Mutating an antibody Fv against a Chloroflexota MIP18 family-like domain

The surface this antibody covers is the exposed face of the target's N-terminal helix, together with the edge of the strand beside it. Small, polar and charged side chains line the helix, and isoleucines lie where helix and strand meet. The target is a MIP18 family-like domain-containing protein from Chloroflexota, and the sequence may represent just one domain of it. All structures and binding effects here are model predictions, and none is an experimental finding.

Target: MSIENAIADLTSRIQGASPDAVIRIKQRNSEEATIRVYAPADHESTIKEIVQPITLSLLTENDLDVQVLVYDIATSLPPEE

Starting Fv: VH: EVQLVESGGGVVQPGGSLRLSCAASGFTFSDYFMHWVRQAPGKGLEWVSVIGLNSGYSYYADSVKGRFSISRDDSKNSLYLQMNSLRTEDTALYYCAKQEVTFDEEDWKFHYWLDVWGQGTTVTVSS VL: QSVLTQPPSASGTPGQRVTISCSGSSSNIGYSGANWYQQLPGTAPKLLIYSNNKRPSGVPDRFSGSKSGTSASLAISGLQSEDEADYYCAAYVGGNTWVFGGGTKLTVL

The two are predicted to dock like this:
Amino acid sequence: MSIENAIADLTSRIQGASPDAVIRIKQRNSEEATIRVYAPADHESTIKEIVQPITLSLLTENDLDVQVLVYDIATSLPPEE
Amino acid sequence: EVQLVESGGGVVQPGGSLRLSCAASGFTFSDYFMHWVRQAPGKGLEWVSVIGLNSGYSYYADSVKGRFSISRDDSKNSLYLQMNSLRTEDTALYYCAKQEVTFDEEDWKFHYWLDVWGQGTTVTVSS
Amino acid sequence: QSVLTQPPSASGTPGQRVTISCSGSSSNIGYSGANWYQQLPGTAPKLLIYSNNKRPSGVPDRFSGSKSGTSASLAISGLQSEDEADYYCAAYVGGNTWVFGGGTKLTVL
């Protein structure tokens, strides 16, 4: 599995859980990336519950280090796209 | 060689149901998002639906939302489209397509495209 | 009801350069760029340009793509009779959906 397909899967699930979320991705190399999610605060726990088992499996089964960080969109401005 | 082969098209009455299939070969099917795209006779391409990995979730065009259901069976390398409450405007050639993705270092964004298409299967909805 | 706007037709003579425009928005072309599909008469669509300006293997270099802001352009130089086809721009839309342009019928005179 490529990191790009893994990131596409994670972002797709995050937007399913939080349709108005703003997502910013920093891919550092073919094996490491950070996904920053700006979403309503009451969606944070749902997003983390969805992504945590997937990011763990990516690390342990595919050697892909994908970090998902969730920010409250009401108090944090997403960086420019 | 990557191949996608659609089947299950036919003629149905309005309000009827039909299930389309797409058999995939030549790639690791479970690693890729898969799409349905349709083309009404003499018209352009219209995106219909996408399904993500491990059947995690699916997205639909507004024109089919609530009536169509996309699914996949990774053990059979197969994609499906269940079409219910069919209407005459659903008459079209239905293609399946494979999504690709890259991270573009020039703009630091992900870019997506449909790199391989099937030949399509025809659905006709008429009285 | 496409959210990507293409001219419905274009034409040129052999050897000419022809361009096809695609006007979108910040939520589609501005978000993740554009890709282009060629559909020869009676055939399935085929990927022509991906990631704004990249050609898959087997596509001649007389096909080129570009993006400016929320708009994209396909250029065909050295026009040939076999280029007579329908051309579609397409884009990923933020929120996991897709959109196609209405298509441009290219006629080679």

Antibody residues are marked HC for the heavy chain or LC for the light chain, and unmarked residues belong to the target. Numbering is sequential along each chain and follows no antibody scheme. Each trial mutates the parent, meaning the best design so far, and is compared with it.

1. HC F33S/LC Y31L is expected to reduce affinity sharply. In the parent, HC F33 in CDR-H1 lies across A8, D9 and S12 on the helix, while LC Y31 in CDR-L1 only grazes E81. The mutant cannot be placed reliably on the target. Losing the ring that covers the helix is a plausible cause, although the two mutations are not separated. The starting design remains the parent.

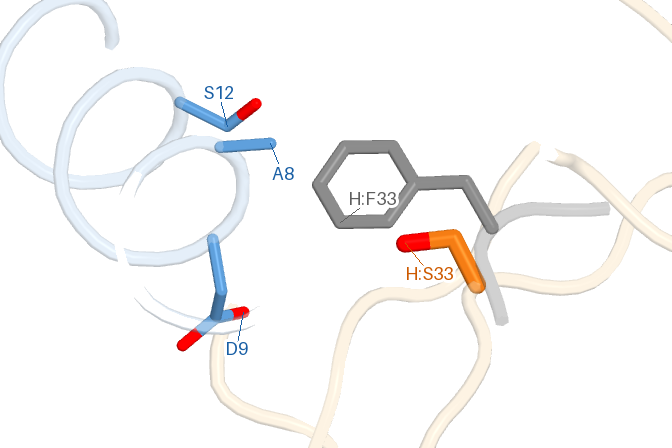
HC F33S beside target A8, D9 and S12, with the old side chain in gray, the new one in orange and target residues in blue. Here and below, any dashes link polar atoms that lie close in one sampled model; some don't hold up in repeat predictions, and the text doesn't count them.

2. With HC L53Q/LC Y31F, a large drop in affinity is expected. HC L53 in CDR-H2 rests against D9 and makes a backbone hydrogen bond to R13. Glutamine puts a polar amide in its place, and the light-chain mutation removes a hydroxyl at the rim of the interface. The modelled complex is too uncertain to show which matters, and neither is kept.

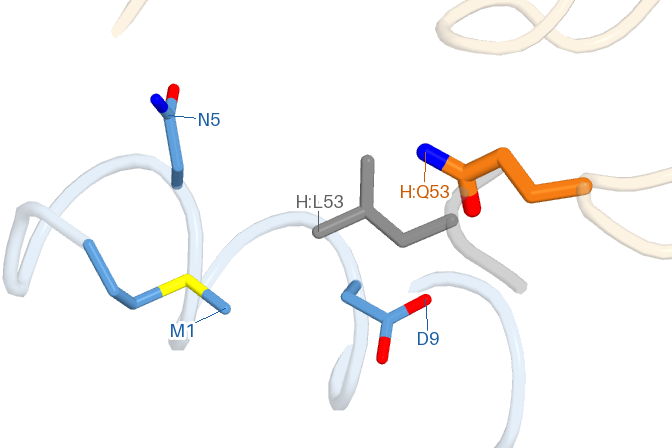
HC L53Q with target M1, N5 and D9.

3. HC F110L is expected to enhance affinity substantially. The CDR-H3 phenylalanine contacts E4, I7 and I25, at the junction of helix and strand. Leucine keeps both isoleucines and exchanges E4 for A8, giving it wholly nonpolar partners. Elsewhere, HC F103 reaches I25, HC W108 meets R24, and HC D31 gains a backbone hydrogen bond to N5. The smaller side chain probably lets the loop seat better. This design becomes the parent.

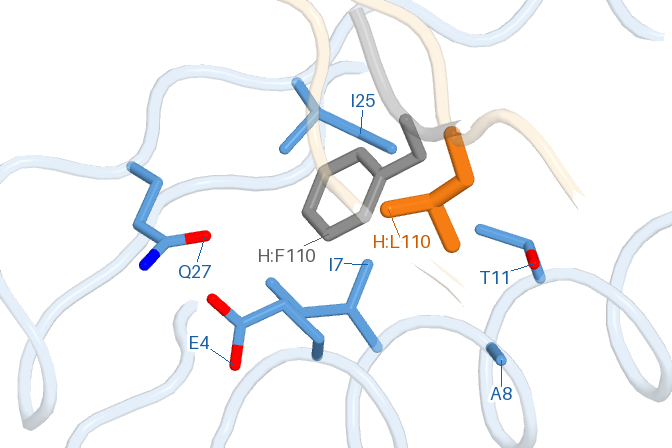
HC F110L among target E4, I7, A8, T11, I25 and Q27.

4. The pair HC S55G/LC N96Y is expected to reduce affinity. LC N96 in CDR-L3 touches S12 and hydrogen-bonds to its backbone, and tyrosine extends this to T11 and Q15. In CDR-H2, HC G55 makes a backbone hydrogen bond to R13 that the serine lacked, as does HC N54. However, the bonds from HC L53 to R13 and HC D31 to N5 disappear, along with HC W108's contact with R24. The local gains seem to cost a good fit elsewhere, and the parent stands.

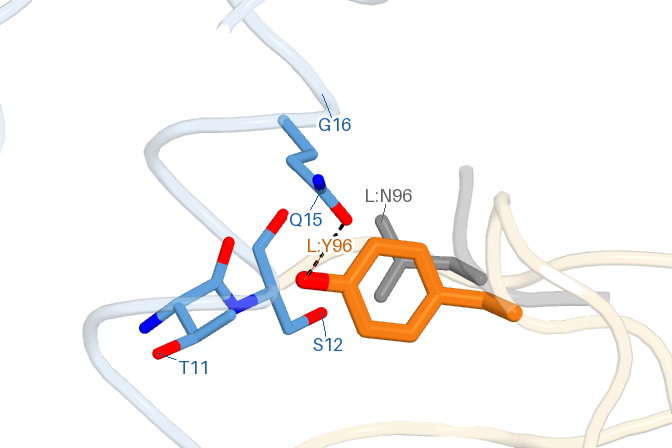
LC N96Y with target T11, S12, Q15 and G16.

5. Lower affinity is expected for HC Y59N. This CDR-H2 tyrosine hydrogen-bonds to the backbone of S12 and G16, toward the end of the helix. Asparagine is also polar, but it is apparently too short and makes no stable contact. HC Y57 also comes away from R13, and LC Y92 loses a hydrogen bond to Q15. The tyrosine stays.

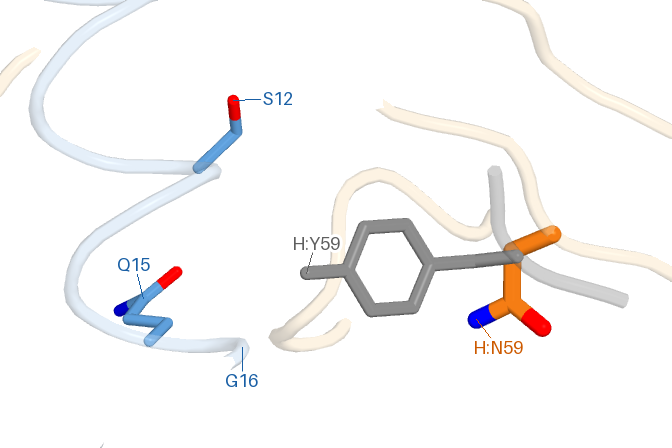
HC Y59N near target S12, Q15 and G16.

6. HC L53S is expected to leave affinity about where it is. Serine only brushes D9 and R13, giving up the leucine's packing and backbone hydrogen bond. An unfavorable approach of HC K109 to the like-charged R24 also disappears. Either these effects offset each other or the leucine contributes little. The parent is unchanged.

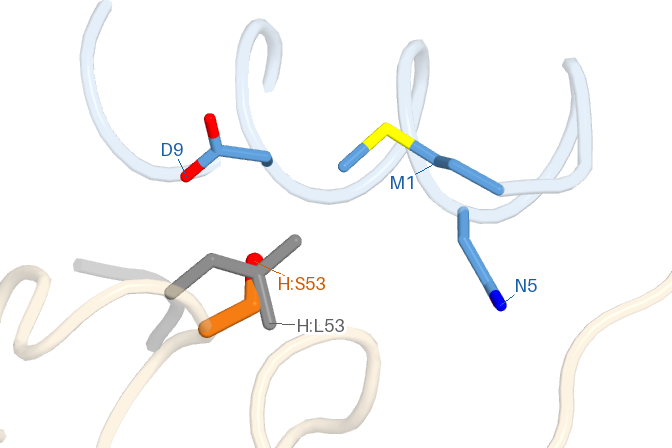
HC L53S with target M1, N5 and D9.

7. Making HC G56I is expected to reduce affinity. The CDR-H2 glycine scarcely reaches R13, whereas isoleucine packs against it, so the contacts do not explain the loss. Glycine can adopt backbone angles that a β-branched residue cannot, and the loop may depend on that freedom. The mutation is dropped.

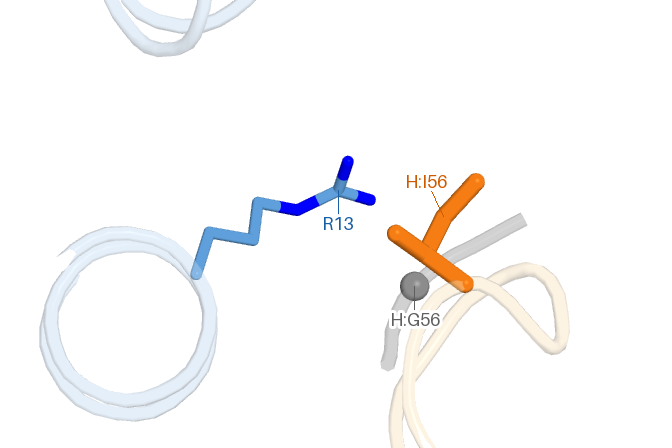
HC G56I next to target R13.

8. For HC F33L, the expectation is a steep reduction in affinity. The phenylalanine's coverage of A8, D9 and S12 shrinks to a glancing contact with D9. New contacts from HC Y32 to N5 and from the HC L53 backbone to D9 do not compensate. This single mutation suggests that hydrophobicity alone is insufficient here, and that a broad ring is needed to lie over the short side chains of the helix. Phenylalanine is retained.

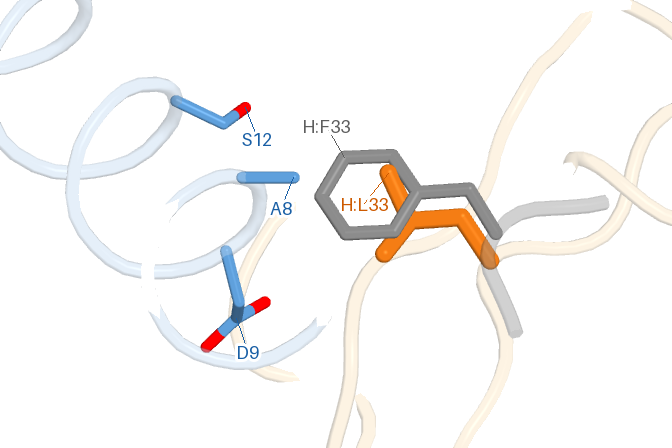
HC F33L against target A8, D9 and S12.

9. HC L53R/LC N96G is expected to reduce affinity greatly. The parent uses HC L53 against D9 and R13, and LC N96 against S12, but the mutant has no dependable modelled arrangement. Arginine could in principle pair with D9, though it also brings bulk and positive charge near R13. Glycine removes the amide that bonds to the S12 backbone. Either could be responsible, and both are discarded.

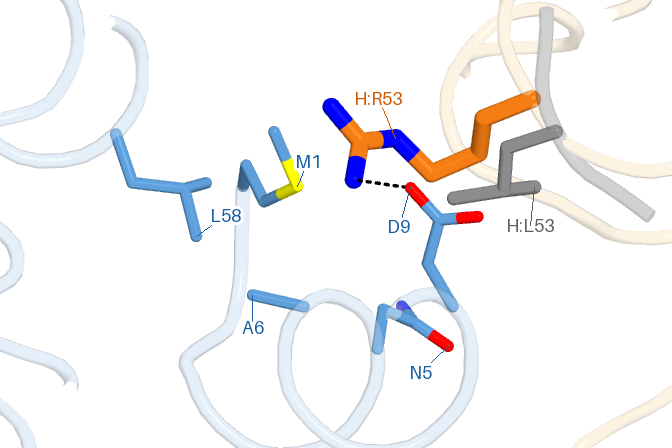
HC L53R with target M1, N5, A6, D9 and L58.

10. A large reduction in affinity is expected from HC L53Y/HC L110N. The tyrosine spreads over M1, N5 and D9 but lacks the leucine's backbone bond to R13. The asparagine retains I25 and loses I7 and A8, while HC Y59 gains packing on G16. An amide in that nonpolar junction is a likely liability, although the tyrosine may share the blame. The parent carries on.

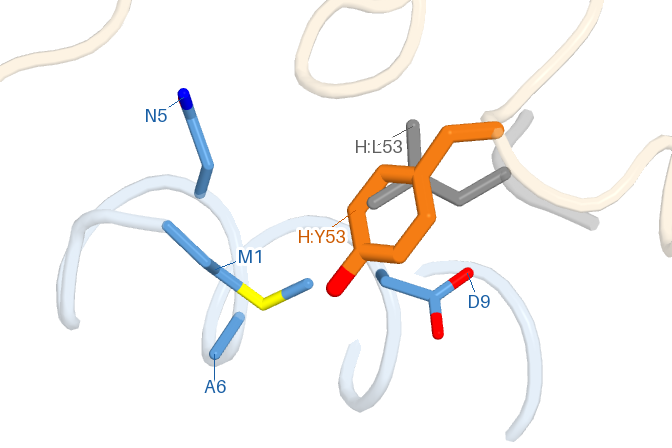
HC L53Y with target M1, N5, A6 and D9.

11. HC V101I is expected to reduce affinity markedly. The CDR-H3 valine sits against E4 and N5 near the start of the helix, and isoleucine shifts to N5 and A8. So large an effect from one extra carbon suggests a tight space, though the contacts alone do not establish a clash. Valine stays.

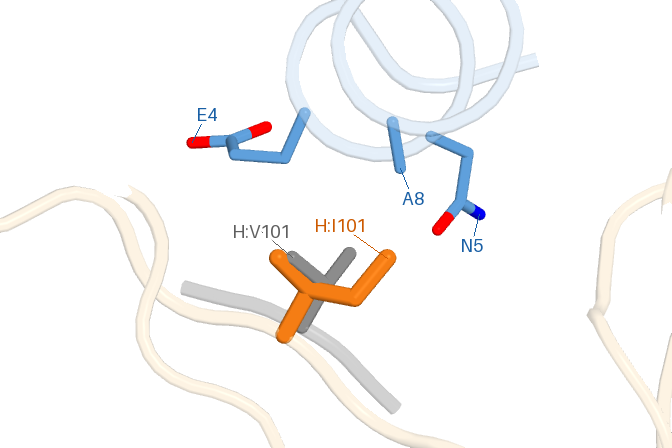
HC V101I beside target E4, N5 and A8.

12. Little change in affinity is expected with HC W108E/LC T97N. HC W108 in CDR-H3 packs against R24 and P79 and forms a backbone-to-backbone hydrogen bond with I25 on the strand. Glutamate loses the packing but keeps the bond, so the main chain may matter more than the indole. LC position 97 in CDR-L3 has no persistent contact either way. New contacts from HC Y57 to D9 and HC Y59 to G16 may also compensate. Neither mutation is adopted.

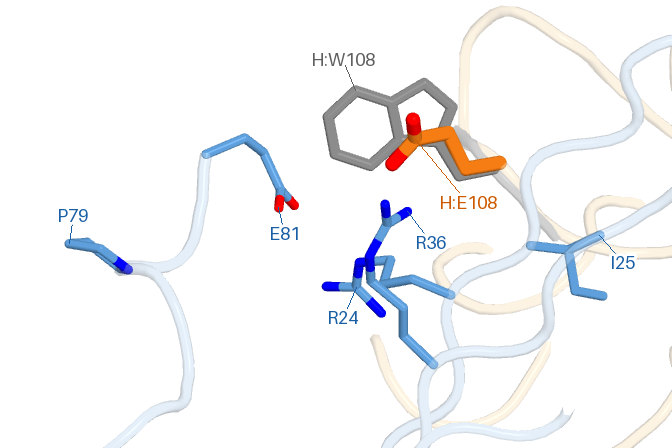
HC W108E with target R24, I25, R36, P79 and E81.

13. HC D107T/LC G94R is expected to enhance affinity. In CDR-L3, LC G94 has no lasting contact, but arginine reaches the loop after the helix, packing on D20 and hydrogen-bonding to the backbone of P19, D20 and A21. A long, positive hydrogen-bond donor suits exposed carbonyls beside an acidic residue. In CDR-H3, threonine gives up HC D107's faint contact with R24, and HC K109 no longer crowds R24. The new arginine is the more obvious explanation, but it is not tested alone. Both mutations pass into the new parent.

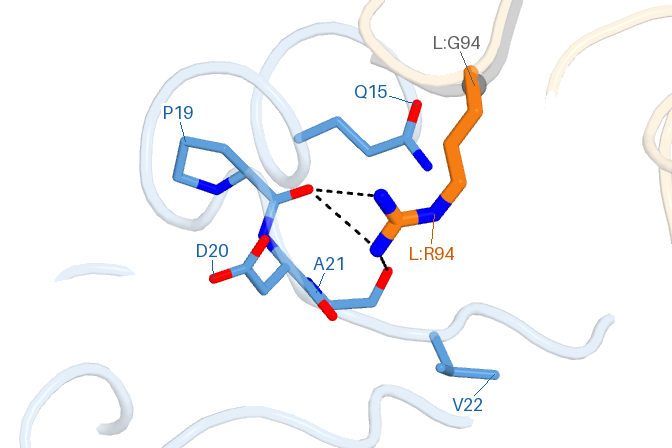
LC G94R with target Q15, P19, D20, A21 and V22.

14. Affinity is expected to rise with HC F103V/LC A34G. In CDR-H3, valine contacts I25 and Q27 just as phenylalanine does, and LC position 34 in CDR-L1 stays off the target. HC V101 gains A8 and HC W108 gains P79, although HC L53 loses M1 and HC K109 again approaches R24. Trimming these side chains may let the loops settle more closely, but the credit cannot be divided. The double mutant becomes the parent.

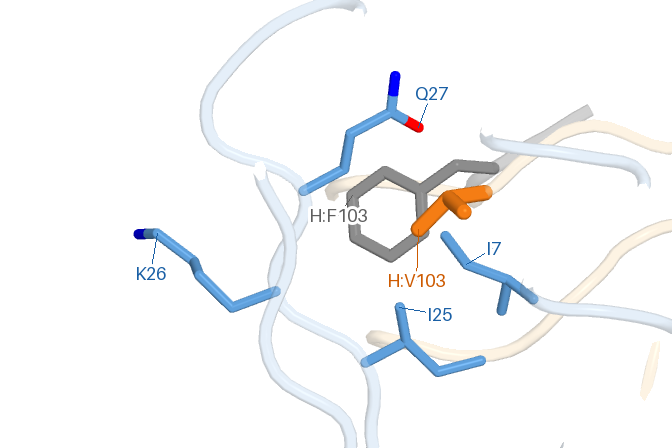
HC F103V with target I7, I25, K26 and Q27.

15. HC D31N/HC Y57L is expected to have essentially no effect on affinity. Asparagine preserves this CDR-H1 position's packing on M1 and its backbone hydrogen bond to N5, so the charge seems dispensable. In CDR-H2, the tyrosine's packing on R13 and G16 gives way to light leucine contacts with S12 and G16, at no evident net cost. The parent is kept.

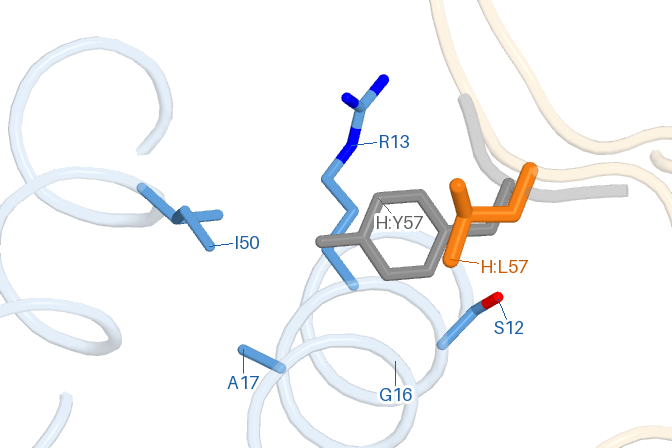
HC Y57L with target S12, R13, G16, A17 and I50.

16. HC D31L/HC Y59H is expected to reduce affinity severely. Leucine keeps the aspartate's contacts with M1 and N5, but histidine loses the tyrosine's hydrogen bond to the S12 backbone and finds no stable replacement. HC Y32 leaves N5 and LC R94 loses its bond to A21, despite added packing elsewhere on M1, S12 and Q15. As in trial 5, a shorter residue at HC position 59 appears unable to reach the helix, though the leucine may contribute too. Neither is carried forward.

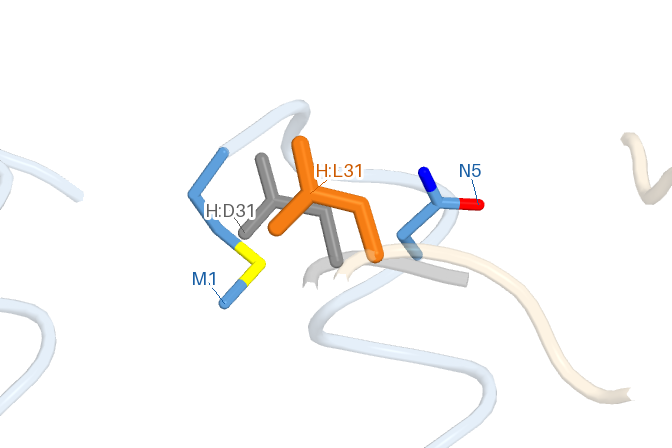
HC D31L beside target M1 and N5.

17. With LC G95Q, affinity is expected to stay about the same. The CDR-L3 glycine hardly meets Q15, whereas glutamine packs on P19 and forms hydrogen bonds with Q15, D20 and the P19 backbone. These exposed bonds may simply replace bonds to water, but the contacts themselves leave the lack of gain unexplained. The parent stands.

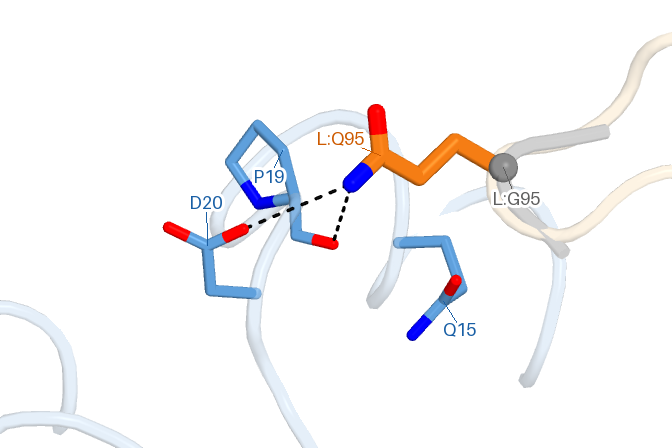
LC G95Q with target Q15, P19 and D20.

18. No appreciable shift in affinity is expected from HC Y32F/HC L110I. Phenylalanine loosens the CDR-H1 contact with N5, and isoleucine only skims I7, A8, T11 and I25, where leucine packs firmly. HC W108 trades P79 for I25 and K26, and HC K109 packs on R24, while HC V103 loses Q27 and LC R94 loses its bond to D20. The rearrangements seem to balance, and the parent is retained.

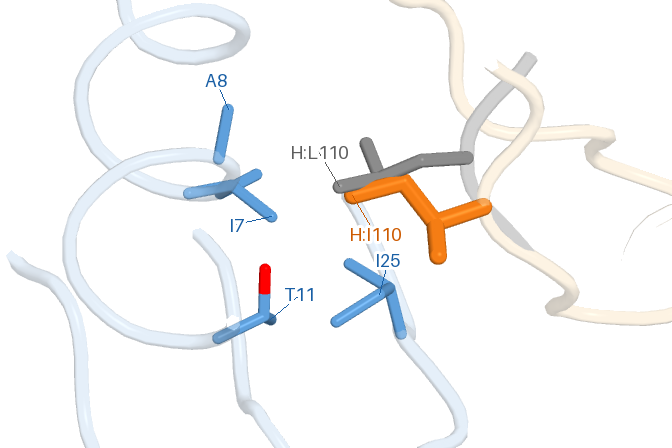
HC L110I among target I7, A8, T11 and I25.

The best design overall is the one from trial 14, carrying HC F103V/HC D107T/HC F110L and LC A34G/LC G94R. Its interface is modelled with confidence, and it is expected to have much higher affinity than the starting Fv.

Final Fv: VH: EVQLVESGGGVVQPGGSLRLSCAASGFTFSDYFMHWVRQAPGKGLEWVSVIGLNSGYSYYADSVKGRFSISRDDSKNSLYLQMNSLRTEDTALYYCAKQEVTVDEETWKLHYWLDVWGQGTTVTVSS VL: QSVLTQPPSASGTPGQRVTISCSGSSSNIGYSGGNWYQQLPGTAPKLLIYSNNKRPSGVPDRFSGSKSGTSASLAISGLQSEDEADYYCAAYVRGNTWVFGGGTKLTVL

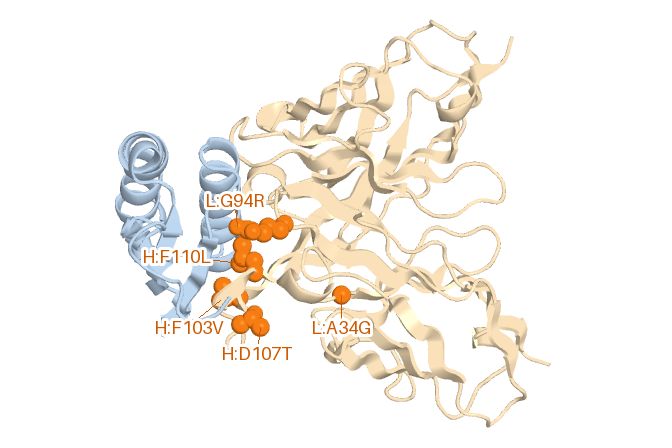
The whole final complex, with the target in pale blue, the binder in pale orange and side chains that differ from the start as orange spheres.

For this target, the predictions favor a close fit along the helix and its junction with the strand. HC position 33 wants an aromatic ring over A8, D9 and S12, and HC position 59 wants the reach of tyrosine to bond to the helix backbone. In CDR-H3, they favor valine at HC position 101 and a medium-sized aliphatic residue at HC position 110, with leucine clearly preferred to phenylalanine against I7, A8 and I25. Valine suffices at HC position 103, and HC position 108 seems to matter mainly for its backbone bond to I25. Arginine at LC position 94, reaching the D20 loop, is favored in combination with HC T107.

The predictions argue against shrinking HC F33 or HC Y59 and against enlarging HC V101 or HC G56. More tentatively, since the evidence comes from paired mutations, they disfavor a polar residue at HC position 110, long or bulky replacements for HC L53, and replacing LC N96 with tyrosine or glycine. Extra contacts are an unreliable guide on this surface, as several mutations add them with no predicted gain in affinity.